# A nanobody against a bacterial VWA domain

A glutamate on a short strand stands out in this site on a bacterial VWA domain-containing protein, offering a binder both a negative charge and a backbone to pair with. Beside the strand lies a helix rich in small side chains.

Target sequence: MRAFGRWLMLALCLFGLTAGGYHAYLGSHPKKVLVILDTSYPMGAVWEQVPAVLASLAGSRYAVFALASDKGRIHGWQASLELGRAVPYAPRNLKDLRQQLQFPELTEASEIYLITNAPPKEISTSTGWKIIHLEQTH

Starting nanobody (VHH): QVQLQESGGGLVQAGGSLRLSCAASGTISSLKFMGWYRQAPGKERELVAGIPSRGDIYYADSVKSRFTISRDNAKNTVYLQMNSLKPEDTAVYYCAALTKDGVARMYWGQGTQVTVSS

This is the structural model for those sequences.
């Protein structure tokens, strides 16, 4: 009976320490998620969806987010994705996007999303980027 | 396909409260976000509040602390509790749902009128 009680207490303490340690590690080493938003004219057809898409990605407890467009950085690492006053403008050009963009978050990110309504054949991105394709619904 | 059914709008005096409901049905397994947009006359539709399937609840700055969104997962229903209503809150309120199954799609309810008299 005493041996069982000691083993149960040790197991609970070990579980608590490992869970607490893992939680602290995750909090100090957040996942870095970069979101790249297509801001070309054709995105006007789906633009009202963008805030909901950003909200659906943001707010992870163990992640930080940076936002950029196909034309450059919007904000750096922070807890939420903030669109600001970004609006769609200019013709679409998504070819060679990684080569065109120059900011530190592009190399620091562990995950990169591209949000666009472009057909897949118009997208030329690095291996490993996740595409969120938007369609207009009725 | 996702169908959205809204209820709970109406006319209320400034300072009053209303509670909106929106039930989602259909192909809901890929549902990633449910929330409320509003559109006042002559203005663009704006996101007011939303619950992503993962992560923190969103509120627009203009409604923060006055509105509360909640979800009943068993019923796939979201609620918007609107307190301390102002005439500026007068708008058509639309339930919105975002699905993602390879492609992101937004679904809209029919809208419910909220009118706040001074």
């Amino acid at each position: 009976m005493r041996a069982f009680g000691r083993w149960l207490m040790l197991a609970l303490c070990l579980f608590g320490l490992t869970a607490g340690g893992y939680h602290a590690y995750l909090g100090s080493h957040p996942k870095k998620v970069l979101v790249i938003l297509d801001t070309s004219y054709p995105m006007g057809a789906v633009w009202e969806q963008v805030p909901a898409v950003l909200a659906s990605l943001a707010g992870s407890r163990y992640a930080v987010f940076a936002l950029a467009s196909d034309k450059g950085r919007i904000h750096g690492w922070q807890a939420s994705l903030e669109l600001g006053r970004a609006v769609p403008y200019a013709p679409r050009n998504l070819k060679d996007l990684r080569q065109q963009l120059q900011f530190p978050e592009l190399t620091e990110a562990s995950e990169i999303y591209l949000i666009t309504n472009a057909p897949p054949k118009e997208i030329s991105t690095s291996t490993g980027w996740k595409i969120i394709h938007l369609e207009q619904t009725h | 396909q996702v169908q959205l059914q809204e209820s709970g709008g109406g006319l209320v005096q400034a300072g009053g409260s209303l509670r909106l409901s929106c039930a989602a049905s259909g192909t809901i397994s890929s549902l990633k976000f449910m929330g409320w947009y509003r559109q006042a006359p002559g203005k663009e539709r704006e996101l007011v509040a939303g619950i992503p399937s993962r992560g923190d609840i969103y509120y627009a700055d203009s409604v923060k602390s006055r509105f509360t969104i909640s979800r009943d997962n068993a019923k796939n229903t979201v609620y918007l509790q609107m307190n301390s209503l102002k005439p500026e809150d007068t708008a058509v309120y639309y339930c919105a749902a975002l699905t993602k199954d390879g492609v992101a799609r937004m679904y809209w309810g029919q809208g419910t009128q909220v009118t706040v008299s001074s």

Every structure here was modelled, and each effect described comes from a computed assessment of the interface, not from experiment. Residues are numbered sequentially along each chain, not by an antibody scheme.

In the starting model, the nanobody's CDR3 ran along the target strand. Its Ala104 formed backbone hydrogen bonds with target His133 and Glu135, and its Arg105 made a salt bridge to that glutamate. Phe33, Leu98 and Met106, with framework residues Tyr37, Leu47 and Trp108, met the target helix from Glu48 to Ala55. Each step altered the template, meaning the best design so far, and substitutions always refer to the nanobody.

## The CDR loops and the target strand

Step 1, Lys32Ala/Gly55Ala/Gly102Ala, left predicted binding essentially unchanged. Positions 32 in CDR1 and 55 in CDR2 only grazed the target before and after. In CDR3, Ala102 gained a backbone hydrogen bond to target His133, while Lys100 lost its packing against target Ile132. Gain and loss may have cancelled, and the template was retained.

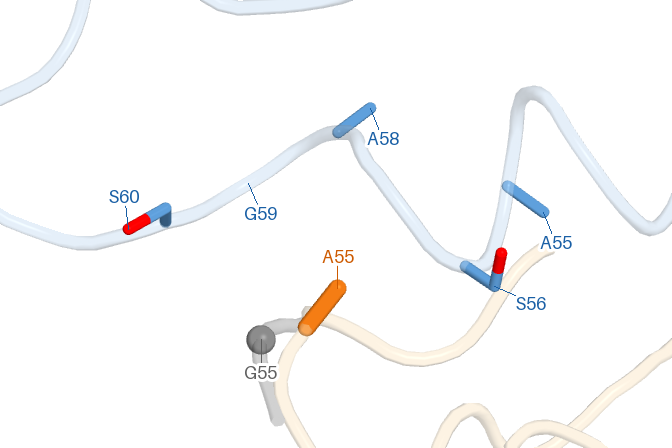
Gly55Ala near target Ala55, Ser56 and Gly59, with the old side chain in gray, the new one in orange and target residues in blue. Here and below, any dashes link polar atoms that lie close in one sampled model; the text follows the consensus of the predictions, so the two can differ.

Step 2, Ala104Arg, was predicted to destabilize the complex and was discarded. Alanine had paired with the strand backbone and rested against target Leu134. With arginine, the model found no reliable binding mode. A long, charged side chain is probably difficult to house beside that leucine.

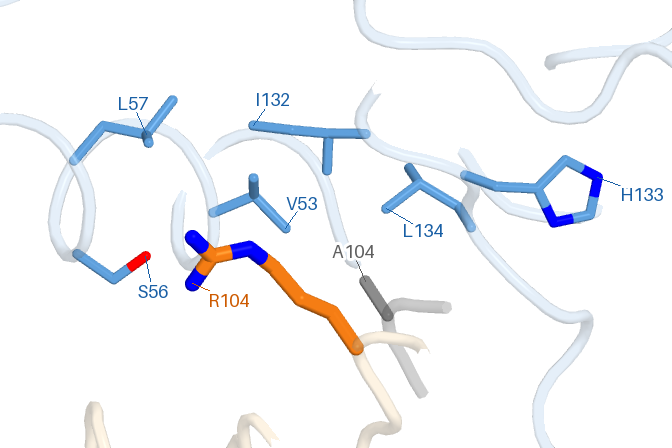
Ala104Arg among target Val53, Ile132, His133 and Leu134.

In step 3, Val103Ala strengthened predicted binding and became the template. The smaller CDR3 residue still lay against target Glu135, and framework Arg45 now reached target Glu48. Trimming the side chain may have let the nanobody settle differently, although the local contacts offer no clear explanation.

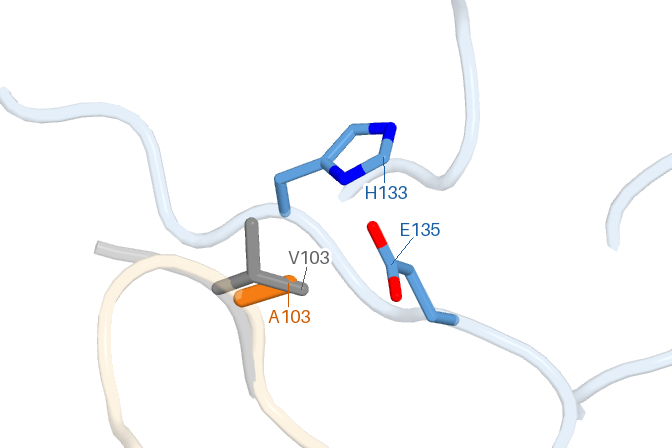
Val103Ala beside target His133 and Glu135.

## The helix face and its surroundings

Step 4, Leu98Arg/Lys100Arg, was predicted to bind far worse and was set aside. In CDR3, Leu98 had covered target Ala52 and Val53, whereas Lys100 only brushed target Ile132. The variant could not be placed with confidence. Forcing a charge onto the nonpolar helix face is the likelier cause, but the substitutions were not tested separately.

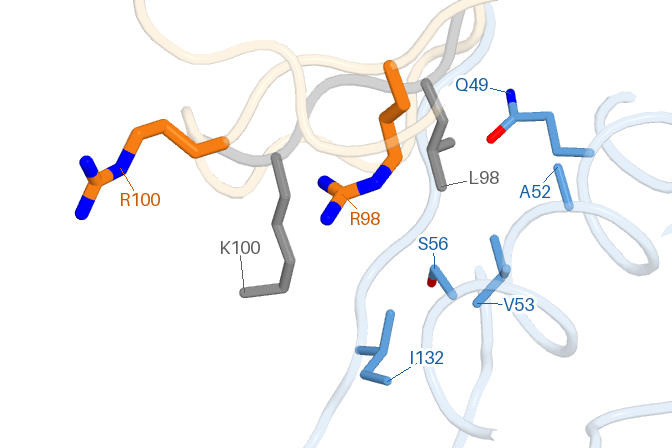
Leu98Arg/Lys100Arg, overlaid on the earlier pose, near target Ala52, Val53 and Ile132.

Predicted binding was also much weaker in step 5, with Phe33Ile/Gly55Val/Leu98Met, so the template stood. Phe33 in CDR1 had lain on target Ala52 and Ala55, sharing the former with Leu98, while Gly55 was at the margin near target Gly59. No dependable pose emerged. All the replacements were hydrophobic, suggesting that shape matters as well as nonpolar character, though no single one can be blamed.

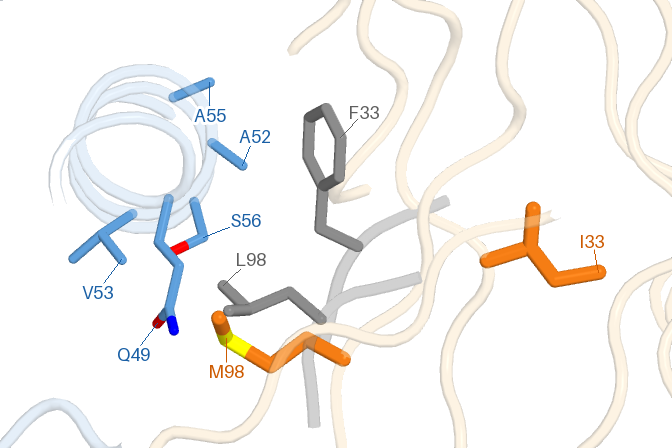
Phe33Ile and Leu98Met, overlaid on the earlier pose, facing target Ala52, Val53 and Ala55.

Step 6, Arg54Leu/Ala103Pro, gave weaker predicted binding and was not kept. Leu54 in CDR2 skimmed target Ser56 and Gly59 as arginine had, and Pro103 still packed against target Glu135. These contacts do not explain the loss. Proline may have constrained the backbone next to the strand pairing, or leucine may have suited an exposed position poorly.

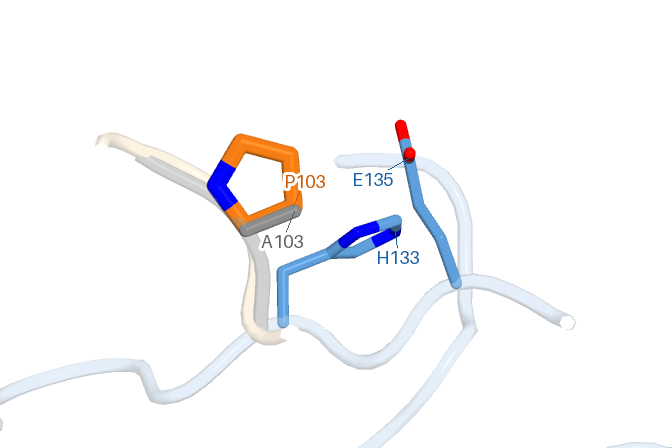
Ala103Pro next to target His133 and Glu135.

Step 7, Phe33Met, was predicted to destabilize the complex severely and was rejected. The phenyl ring had spanned target Ala52 and Ala55, and without it the pose became uncertain. Alanines leave a shallow surface on a helix, which a flat, rigid ring probably covers better than a flexible chain. This substitution alone could also account for the result of step 5.

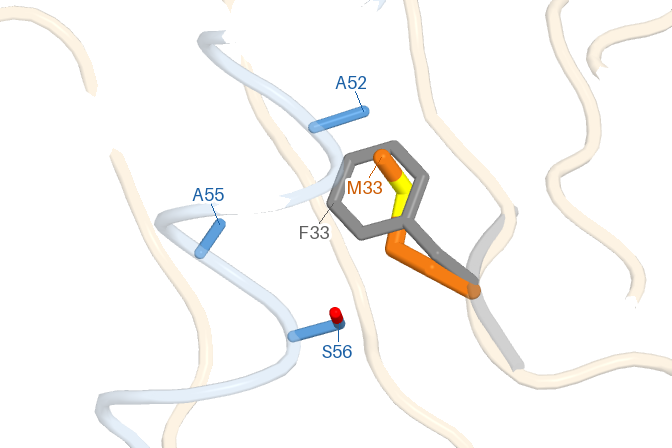
Phe33Met, overlaid on the earlier pose, opposite target Ala52, Ala55 and Ser56.

## CDR3 along the strand

With Arg105Gly in step 8, predicted binding fell sharply, and the template kept its arginine. That side chain had packed against target Glu135 and Thr137 and formed the salt bridge to Glu135. The glycine variant had no well-defined pose. Glycine removes both charge and packing and also loosens the backbone, so any of these could have contributed.

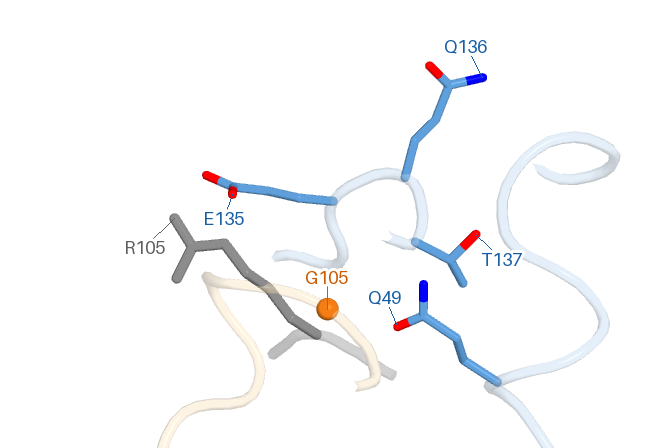
Arg105Gly near target Glu135 and Thr137.

Step 9, Ser53Ala/Ala103Val/Ala104Val, was predicted to stabilize the complex and became the template. Val104 kept the backbone hydrogen bonds and packed against target Leu134, a contact that alanine no longer made in the preceding template. The restored Val103 touched target His133 as well as Glu135, while CDR2 position 53 made no consistent contact in either form. Elsewhere, Phe33 shifted from target Ala55 to Ser56, Asp56 met target Gly59, and Arg45 lost a salt bridge to target Glu48.

Valine's branched side chain favors an extended backbone, which may suit this strand pairing. However, valine at 103 had fared worse than alanine in step 3, so its value may depend on its neighbors, and the gain can only be assigned to the combination.

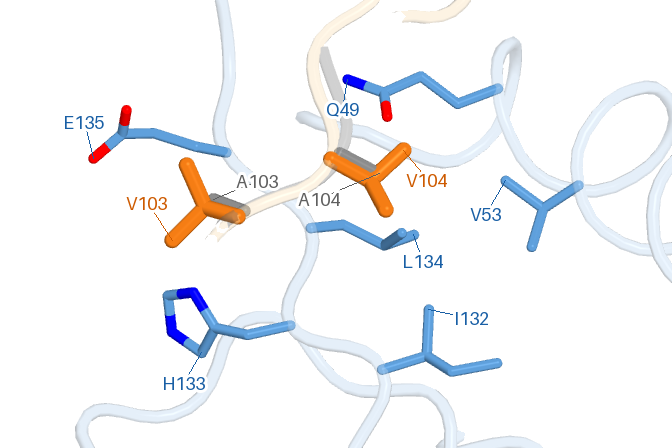
Ala103Val and Ala104Val along target His133, Leu134 and Glu135.

Step 10, Val104Leu/Met106Val, greatly weakened predicted binding and was dropped. Val104 had paired with the strand, while Met106 had packed against target Gln49 and hydrogen-bonded through its backbone to target Thr137. The model could no longer settle on a pose. Leucine may have fitted poorly beside target Leu134, or valine may have been too short to replace methionine.

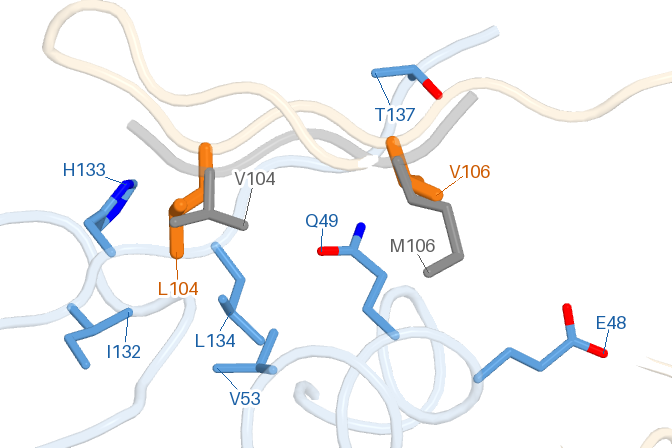
Val104Leu/Met106Val, overlaid on the earlier pose, near target Gln49, Leu134 and Thr137.

In step 11, Arg105Lys made little difference to predicted binding, and arginine stayed. Lysine reproduced both the salt bridge to target Glu135 and the packing against Glu135 and Thr137. Together with step 8, this suggests that a long, positively charged side chain serves here, with no special need for arginine's guanidinium group.

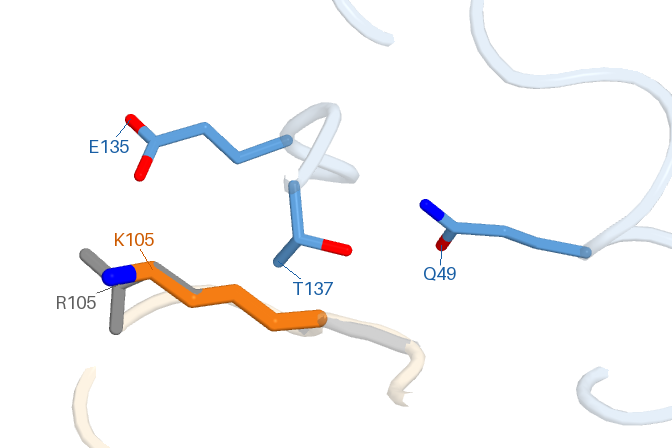
Arg105Lys beside target Glu135 and Thr137.

## The helix end and the neighboring strand

Step 12, Lys32Glu/Gly55Ala, was predicted to bind better and was adopted as the template. The new methyl group at position 55 packed against target Ser56, whereas glycine had only grazed target Gly59. Phe33 gave up its own contact with that serine, and Glu32 remained as peripheral as lysine. The methyl contact is a plausible source of the gain, but Gly55Ala had also appeared in the neutral step 1, so context or the charge reversal at 32 may have mattered.

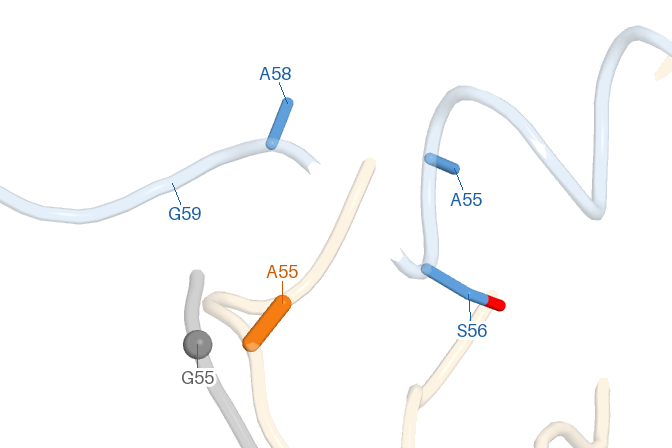
Gly55Ala near target Ala55, Ser56 and Gly59.

Step 13, Val104Ser, had almost no effect on predicted binding, and valine was retained. Serine preserved the backbone pairing and the contact with target Leu134, and added a hydrogen bond to target Gln49. Leu98 also reached that glutamine, while Tyr37 lost its packing on target Ala52. Position 104 thus appeared to accept a small polar residue, perhaps because the new bond compensated for the lost nonpolar surface.

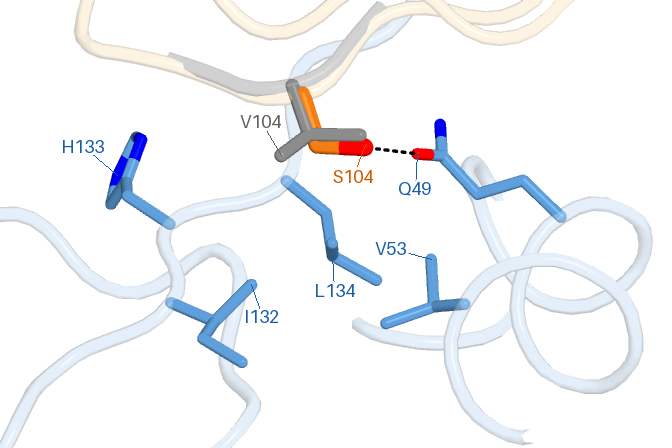
Val104Ser among target Gln49, His133 and Leu134.

Predicted binding likewise held level in step 14, with Arg54Ala/Asp56Gly, and the template was unchanged. Position 54 had no stable contact with either side chain. Asp56 had packed against target Gly59, whereas glycine only skirted target Ala58 and Gly59. This edge of CDR2 seemed to contribute little.

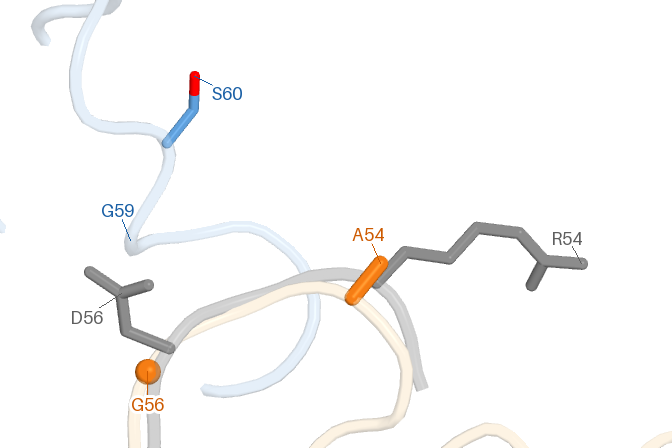
Arg54Ala/Asp56Gly near target Gly59 and Ser60.

Step 15, Phe33Trp/Ala55Gly/Val103Ile, was predicted to destabilize the complex greatly and was not carried forward. In the template, these positions had packed against target Ala52, Ser56 and the His133 and Glu135 pair, respectively. The variant yielded no trustworthy pose. Tryptophan may have been too large for the space over the helix, which would fit the sensitivity of position 33, but the other substitutions could have shared the cost.

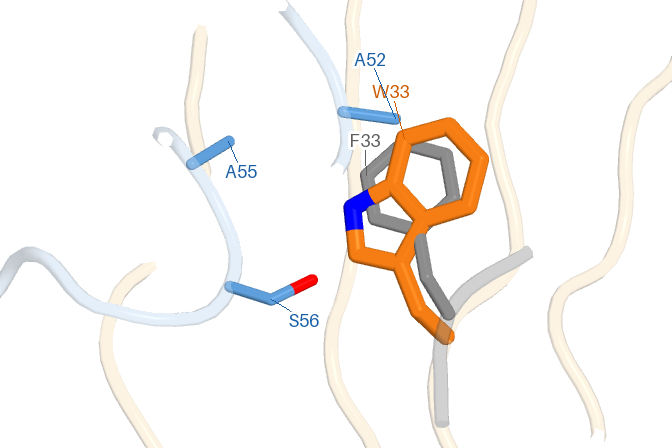
Phe33Trp, overlaid on the earlier pose, facing target Ala52, Ala55 and Ser56.

Step 16, Ala55Gly/Val104Tyr, was predicted to bind worse, and the template remained. Tyr104 kept the backbone pairing and packed against target Val53 and Ile132 in addition to Leu134. However, Gly55 and Pro52 lost contact with target Ser56, Asp56 came away from target Gly59, and Tyr37 no longer packed on target Ala52. The ring may have pushed the nanobody off the helix, or removing the methyl may have loosened CDR2. Either way, broader contact at one position did not make a better design.

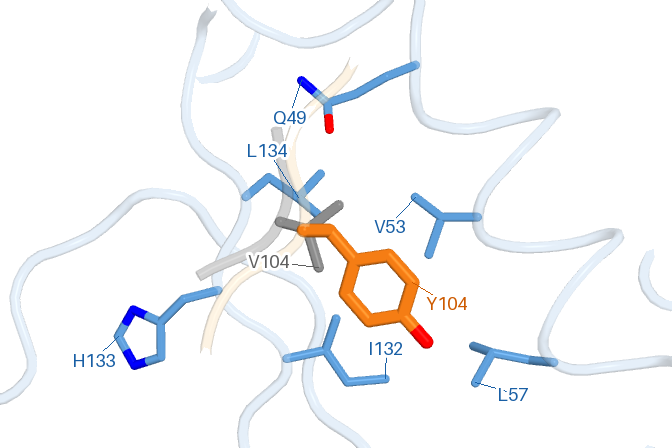
Ala55Gly's partner substitution, Val104Tyr, among target Val53, Ile132 and Leu134.

## What the target wants from a binder

The best design was the template from step 12. It carried Lys32Glu/Ser53Ala/Gly55Ala/Ala104Val relative to the start, with position 103 back at valine. Its interface was modelled with confidence, and it was predicted to bind far better than the starting nanobody.

Final sequence: QVQLQESGGGLVQAGGSLRLSCAASGTISSLEFMGWYRQAPGKERELVAGIPARADIYYADSVKSRFTISRDNAKNTVYLQMNSLKPEDTAVYYCAALTKDGVVRMYWGQGTQVTVSS

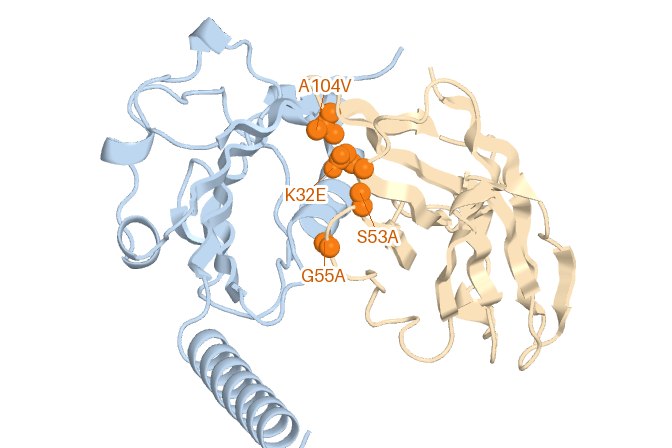
The final complex, with the target in pale blue, the nanobody in pale orange and side chains that differ from the start as orange spheres.

Along the target strand, the predictions favor backbone pairing with His133 and Glu135 through a compact residue at nanobody position 104, such as valine or serine. Position 105 should supply arginine or lysine for target Glu135. Alanine and valine each served at 103, depending on context.

On the target helix, they favor keeping the nanobody's Phe33 and Leu98 over Ala52 and Val53, with Met106 against Gln49. Alanine at 55 can add packing on target Ser56, while positions 54 and 56 appear tolerant. Framework Tyr37, Arg45, Leu47 and Trp108 also met the helix but were never varied.

The clearest substitutions to avoid are methionine at 33, arginine at 104 and glycine at 105, each of which weakened predicted binding on its own. Other replacements at 33, 98 and 106, proline or isoleucine at 103, and leucine or tyrosine at 104 call for caution, since they appeared only in combinations that were predicted to bind worse.